Researcher: How does a nanobody grip a largely helical surface where aromatic rings lie among acidic side chains? The target is a DUF1870 family protein from Gammaproteobacteria.

Target: MSWSKLNNFELQALRKLLCLDVSEAAELIGGVTNRTWQYWEVGRNEIPCEIDYEMYGLTSLRNQLIDKSVEEVELGDLGPLRWYHMFEPKNGERKDGHIYFIDDYPACNKVHWRLHQSVLAYLFAEGGEVELDANAPLNKESYIYKWFNFLTDEQLEDAKNEEIFRQKGIID

Starting nanobody: EVQLVESGGGLVQTGDSLRLSCAASGSLYDINDMAWFRQAPGKQRELVARVIVGSPAQYADFAKVRFTISRDTAKQTVYLQMSSLRPEDTAVYYCAVRDVDGSYWGQGTQVTVSS

Folding the sequences together gives this model.
Amino acid sequence: MSWSKLNNFELQALRKLLCLDVSEAAELIGGVTNRTWQYWEVGRNEIPCEIDYEMYGLTSLRNQLIDKSVEEVELGDLGPLRWYHMFEPKNGERKDGHIYFIDDYPACNKVHWRLHQSVLAYLFAEGGEVELDANAPLNKESYIYKWFNFLTDEQLEDAKNEEIFRQKGIID
Amino acid sequence: EVQLVESGGGLVQTGDSLRLSCAASGSLYDINDMAWFRQAPGKQRELVARVIVGSPAQYADFAKVRFTISRDTAKQTVYLQMSSLRPEDTAVYYCAVRDVDGSYWGQGTQVTVSS
């Protein structure tokens, strides 16, 4: 993907493509208020170049995830894909940009969860034989599962440490 | 936790060359893109150079001839080679990197070009 300066319509289009609402984009991408982000999208204020960089970066990652997952679809290797619900940690501390799912996941951040939704939506819309199901069995061999659940050793270690802290009563 | 640390800045004279480095202090996974930005006093931050893996490097107009972005994947280091420096290049230079986990920004390194 080539980089160019986003105009206000393109910023909004990429945000929607990434499945981010305005509050999520403002907080997690921009580090700004909802109003500041909205002013960028309606063209009242110039979009900072940092925002161009972040939005193109996420879009490029989305395209890479799609490309690798499409290979699996074409080989007939994918069954229904799990559509994950977000569960916020109860009584625990959030790390910036991370979402903790109570039952099935190590920690992941909300931007990655939204990006996962965006990729799955593409695979469903283009694949024809790909189903989305909140109760689908986990396909642990698929590229998208491995990326979402085992993206980094750091994220895995953080999730293990949080569980240990909970067992010791340091956090709920 | 990954932190990016820029180095190689300093005071130089017009016409000099300078190589900025940006090194990660932790593990990065499958770097997807990297960039250099700069911010002069009283001005907005601006892109200097960017490369997305698999694509040619892109440069701001002021940088196209004089600056080169590169990386050493084995060392997790991003570079900006700057030549024919001018007083207008005086700024704090920031690096940014994105891997599969997210984006990371450095704290910046000062470059001052005297006439």

Modeller: It has to cover the rings while accommodating the charges. Numbering each chain sequentially, binder Asp33, Ala35, Phe37, Arg50, Ala96 and Trp105 surround target Tyr53, while binder Arg45 and Arg98 pair with target Glu50 and Glu54. All structures and rankings here are predictions, not measurements.

Researcher: What does Asp33Leu do in CDR1, where the aspartate hydrogen-bonds to target Tyr53 and rests against it?

Modeller: It ranks higher and becomes the reference, the design that variants build on and are compared with. Leucine contacts target Tyr53 and Tyr56, and binder Arg50 gains a salt bridge to target Asp52. Removing a negative charge near an acidic surface probably helps.

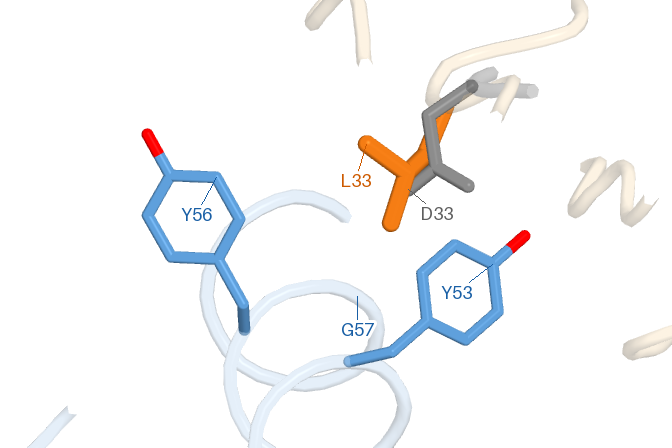
Asp33Leu, with the old side chain gray, the new one orange, and target Tyr53, Tyr56 and Gly57 blue. Throughout, dashed lines are the polar contacts of just the one model drawn; the text goes by what most predictions agree on, which may be fewer bonds.

Researcher: And Ala35Ser+Ile52Trp? The CDR1 alanine lies against target Tyr53, the CDR2 isoleucine against target Tyr56.

Modeller: The pair ranks far lower. The binder has no reliable placement, so there are no contacts to interpret. Added polarity or bulk could spoil a close fit, but either substitution might be responsible.

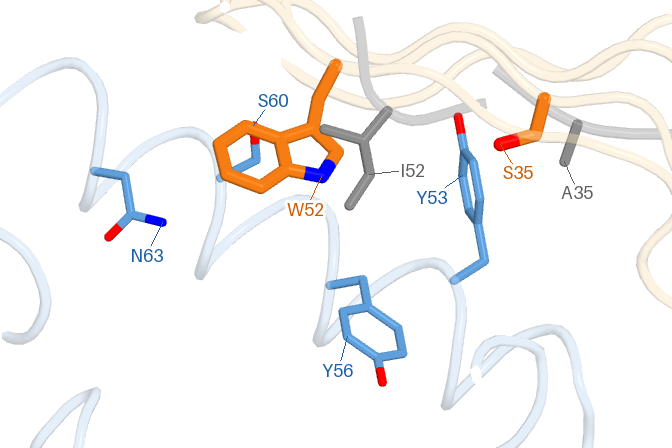
Ala35Ser+Ile52Trp with target Tyr53, Tyr56, Ser60 and Asn63.

Researcher: Ser103 in CDR3 hydrogen-bonds to target Glu54. What about Ser103Asp?

Modeller: That ranks far lower, leaving the binding arrangement uncertain. A carboxylate replacing the hydroxyl would likely repel the glutamate.

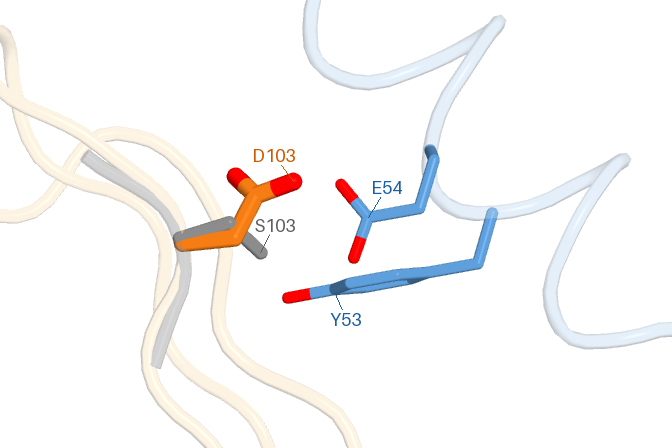
Ser103Asp laid onto the earlier pose, beside target Tyr53 and Glu54.

Researcher: How does Ala57Pro+Arg98Tyr fare? The CDR2 alanine grazes target Met1, while the CDR3 arginine pairs with target Glu54 and contacts Gly57 and Leu58.

Modeller: It ranks higher, and both substitutions enter the reference. Proline remains peripheral. Tyrosine gives up the salt bridge but covers target Tyr53, Gly57 and Leu58, with a backbone hydrogen bond to Tyr53. Binder Asp30 and Asn32 gain hydrogen bonds to target Gln64 and Ser60. A flat ring may suit the space over glycine, though this pair cannot apportion credit.

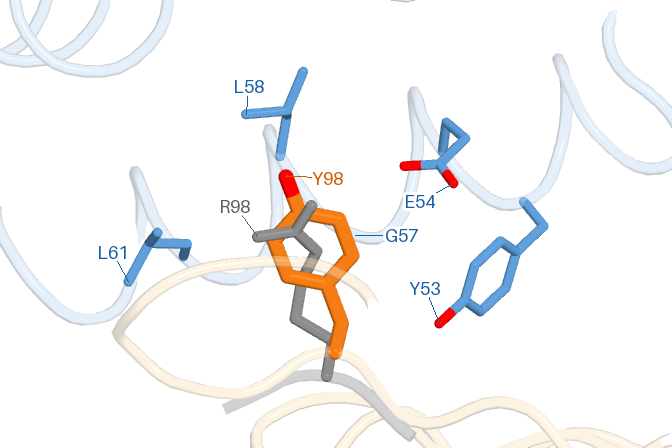
Arg98Tyr with target Tyr53, Glu54, Gly57, Leu58 and Leu61.

Researcher: What of Leu33Ile+Pro57Ala? The leucine now touches target Tyr53, Tyr56 and Gly57, and the proline skims target Met1.

Modeller: It ranks about level, so the reference stays. Both replacements keep those contacts. Proline seems dispensable, which points toward binder Tyr98 as the source of the preceding gain.

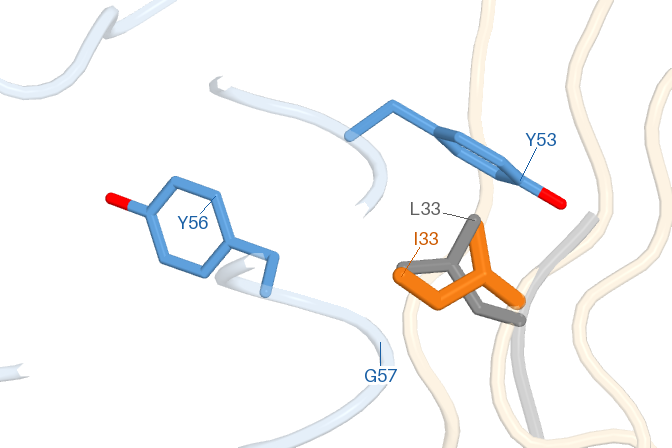
Leu33Ile beside target Tyr53, Tyr56 and Gly57.

Researcher: Consider Tyr29Phe+Tyr98Glu. Tyr29 in CDR1 meets target Phe150, and binder Tyr98 covers target Tyr53, Gly57 and Leu58.

Modeller: This variant ranks far lower. Phenylalanine only brushes target Glu154. Glutamate keeps contact with target Gly57 but sits near Glu54, so repulsion and lost packing are plausible causes, with neither substitution isolated.

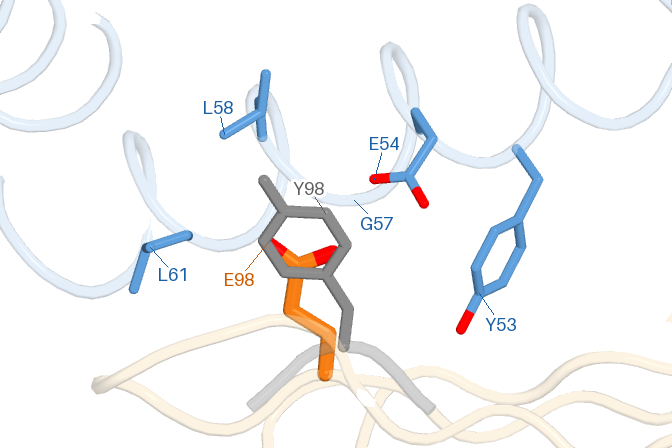
Tyr98Glu among target Tyr53, Glu54, Gly57, Leu58 and Leu61.

Researcher: And Asp30Pro+Ala35Glu in CDR1? The aspartate hydrogen-bonds to target Gln64, and the alanine adjoins target Tyr53.

Modeller: It ranks far lower, without a dependable pose. Proline cannot supply that side-chain bond and may distort the loop, while glutamate may crowd the target's ring with a charge.

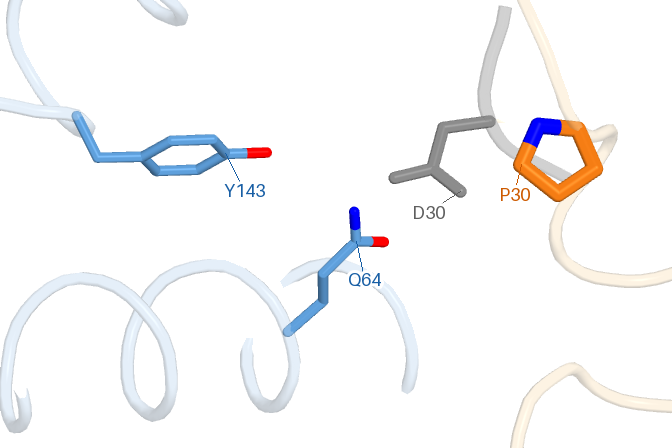
Asp30Pro laid onto the earlier pose, with target Gln64 and Tyr143.

Researcher: Leu33Tyr+Asp99Glu changes the leucine against target Tyr53, Tyr56 and Gly57, plus a CDR3 aspartate that scarcely reaches target Leu61. What follows?

Modeller: The ranking hardly moves, and neither is kept. Both retain their predecessors' partners, although binder Ala35 loses contact with target Tyr53. Position 33 apparently has room for a ring without needing one.

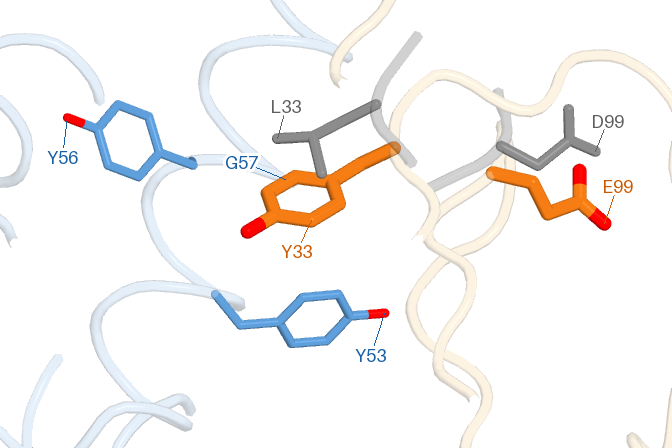
Leu33Tyr+Asp99Glu with target Tyr53, Tyr56 and Gly57.

Researcher: Val100 in CDR3 makes a backbone hydrogen bond to target Trp147. What does Val100Trp do?

Modeller: It ranks about the same, so valine stays. Tryptophan preserves the bond and adds packing against target Trp147 and Phe150. The contacts don't explain why that brings no gain.

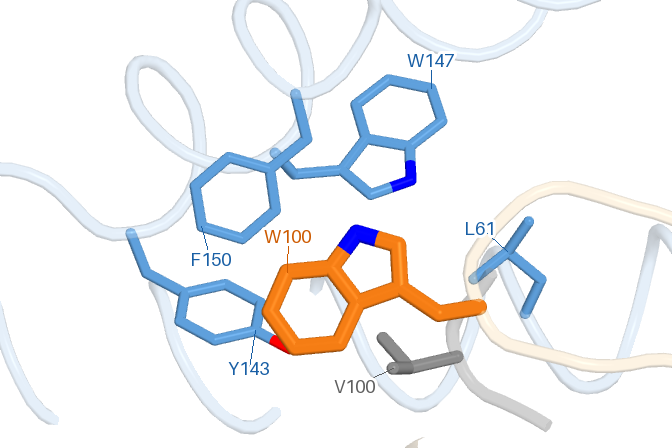
Val100Trp near target Leu61, Tyr143, Trp147 and Phe150.

Researcher: What about Asp30Val+Tyr98Leu, replacing the partner of target Gln64 and the ring over target Tyr53, Gly57 and Leu58?

Modeller: That ranks far lower, and the binder shifts. Valine meets target Gln155 instead. Leucine keeps the backbone bond to target Tyr53 but packs only against Gly57 and Leu58, while binder Asn32 loses its backbone bond and packing with target Ser60. Hydrophobicity alone may be insufficient at 98, though losing the aspartate could also matter.

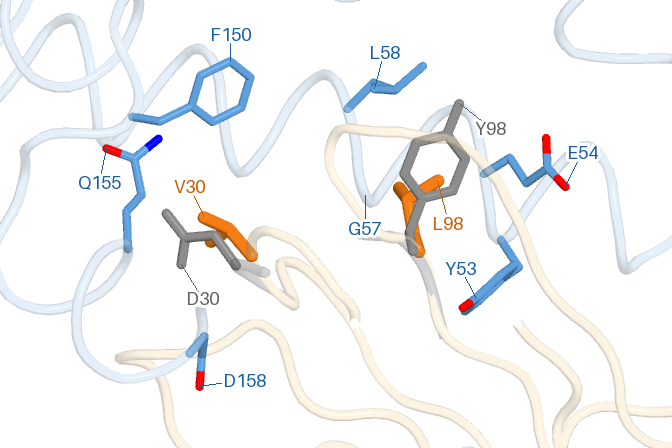
Asp30Val+Tyr98Leu, the old binder laid onto the new pose, with target Tyr53, Gly57, Leu58 and Gln155.

Researcher: And Tyr29Leu+Tyr104Ser? The first tyrosine rests on target Phe150; the second, in CDR3, grazes target Tyr53.

Modeller: Together they rank lower. Serine still grazes that ring, but leucine finds no stable partner, and binder Tyr98 loses its backbone bond. The cost might come from lost aromatic contact or altered loop support.

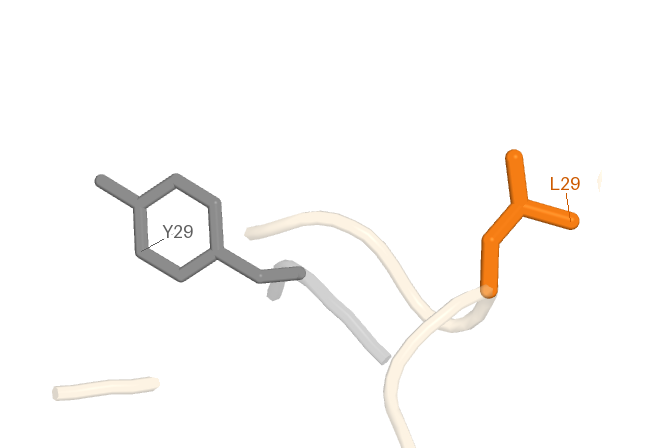
Tyr29Leu, the old binder laid onto the new pose, with no target residue close enough to draw.

Researcher: What happens with Ala96Thr+Tyr98Ala in CDR3? Both old residues lie against target Tyr53, and the binder's tyrosine also spans target Gly57 and Leu58.

Modeller: The variant ranks far lower. Threonine adds a hydrogen bond to target Tyr53, but the new alanine hardly reaches that residue, and binder Asp30 and Asn32 lose hydrogen bonds to target Gln64 and Ser60. Removing the ring probably leaves a gap, although an effect of threonine cannot be excluded.

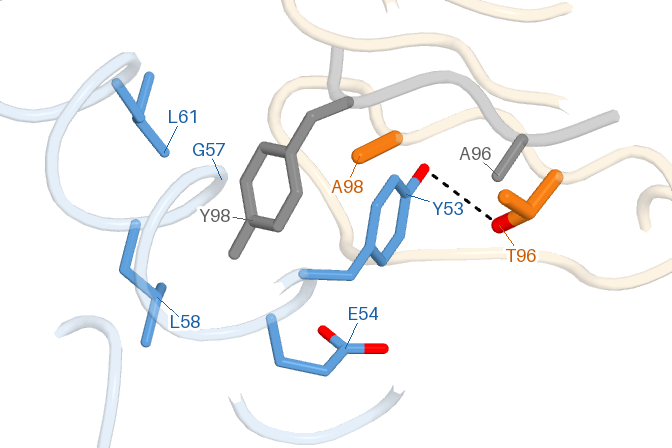
Ala96Thr+Tyr98Ala with target Tyr53, Glu54, Gly57, Leu58 and Leu61.

Researcher: Binder Ser103 now hydrogen-bonds to target Tyr53 and Glu54. How does Ser103Lys compare?

Modeller: Lysine ranks lower. It touches both and forms a salt bridge with the glutamate, but target Tyr53 loses its contact with binder Ala35 and its backbone bond with binder Tyr98. Given the aspartate result, this position probably suits a small, neutral hydrogen-bonding group.

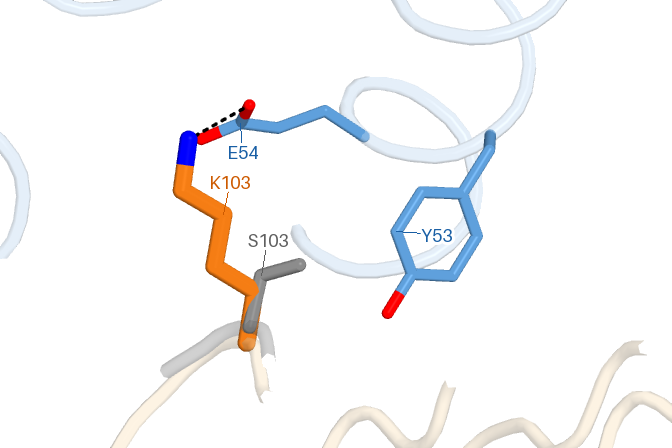
Ser103Lys beside target Tyr53 and Glu54.

Researcher: And Leu33Gln+Pro57Ala? The leucine sits against target Tyr53, Tyr56 and Gly57, with the proline just reaching target Met1.

Modeller: It ranks on a par with the reference, which is retained. Glutamine contacts target Tyr53 and hydrogen-bonds to its backbone, while alanine has no consistent partner. The new bond may offset the reduced packing, and position 33 seems to accept quite different uncharged side chains.

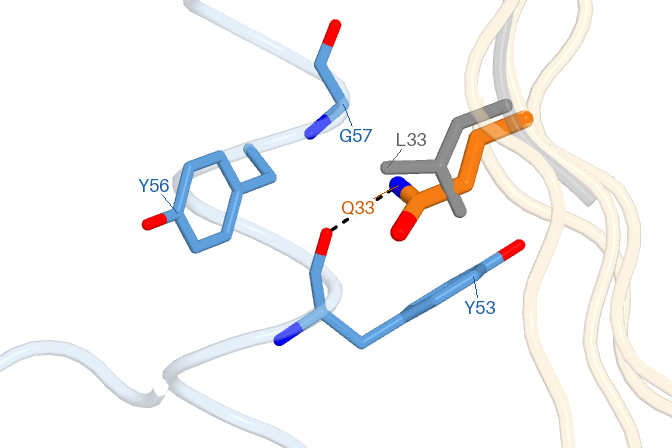
Leu33Gln with target Tyr53, Tyr56 and Gly57.

Researcher: How about Val53Arg+Asp99Leu? The CDR2 valine has no regular partner on the target, and the CDR3 aspartate only skims target Leu61.

Modeller: This pair ranks higher and becomes the reference. Arginine lightly touches target Ser60 and Gln64, and leucine still only skims target Leu61. Binder Arg50 gains a hydrogen bond to the backbone of target Ser4, and binder Val100 settles against target Leu61. The new side chains' contacts explain little. Both substitutions make the binder's charge more positive, which may suit this acidic surface, but neither can be credited alone.

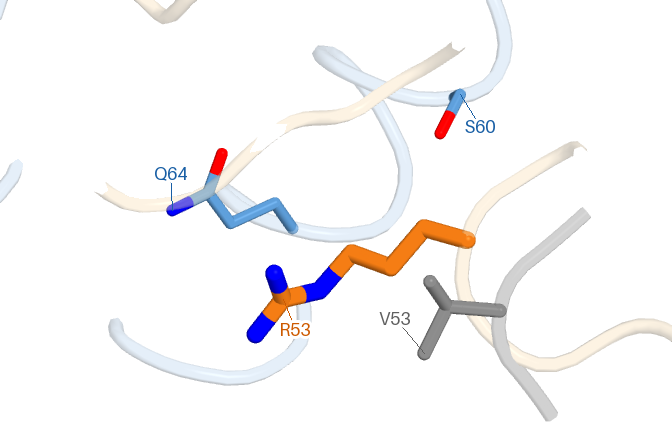
Val53Arg near target Ser60 and Gln64.

Researcher: Ser27 in CDR1 makes no lasting contact with the target. What does Ser27Lys do?

Modeller: The ranking is essentially unchanged, so serine stays. Lysine finds no stable partner either, though binder Arg53 now rests against target Gln64 and forms a salt bridge with target Asp67. Extra positive charge apparently does not help at every position.

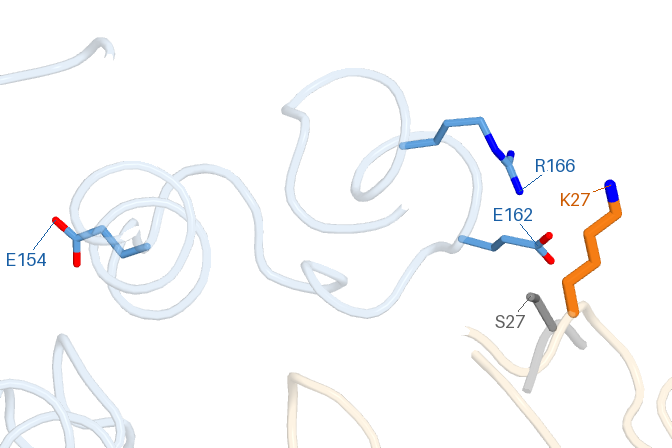
Ser27Lys with target Glu154, Glu162 and Arg166.

Researcher: Which design comes out best overall?

Modeller: The one carrying Asp33Leu+Val53Arg+Ala57Pro+Arg98Tyr+Asp99Leu. It ranks far higher than the starting nanobody, and its interface is predicted with confidence.

Final nanobody: EVQLVESGGGLVQTGDSLRLSCAASGSLYDINLMAWFRQAPGKQRELVARVIRGSPPQYADFAKVRFTISRDTAKQTVYLQMSSLRPEDTAVYYCAVYLVDGSYWGQGTQVTVSS

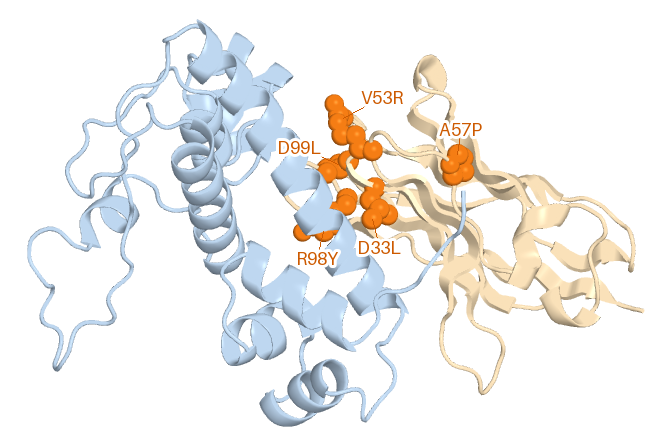
The final complex, with the target pale blue, the binder pale orange, and side chains that differ from the start as orange spheres.

Researcher: What does this target want from a binder?

Modeller: The predictions favor a close, mostly nonpolar enclosure for target Tyr53, formed by binder Leu33, Ala35, Phe37, Ala96, Tyr98, Ser103 and Trp105. They favor an uncharged residue at binder position 33, where leucine, isoleucine, tyrosine and glutamine all appear in similarly ranked designs, and a small hydroxyl at 103, facing target Glu54. At 98 they point to tyrosine, spanning target Tyr53, Gly57, Leu58 and Leu61. Every variant replacing it ranks far lower, though each has a second substitution.

Around that core, the favored design pairs binder Arg45 and Arg50 with target Glu50 and Asp52, and uses binder Asp30 and Asn32 for hydrogen bonds to target Gln64 and Ser60. Arginine at 53 together with leucine at 99 is also preferred, while binder positions 27, 57 and 100 tolerate the alternatives tried.

The predictions argue against acidic side chains beside target Tyr53 and Glu54, and against lysine at 103 despite its salt bridge. Paired variants also suggest caution in replacing binder Tyr29, Asp30, Ala35 or Ile52. Here, preserving the fit around the target's central tyrosine appears to matter more than adding any single contact.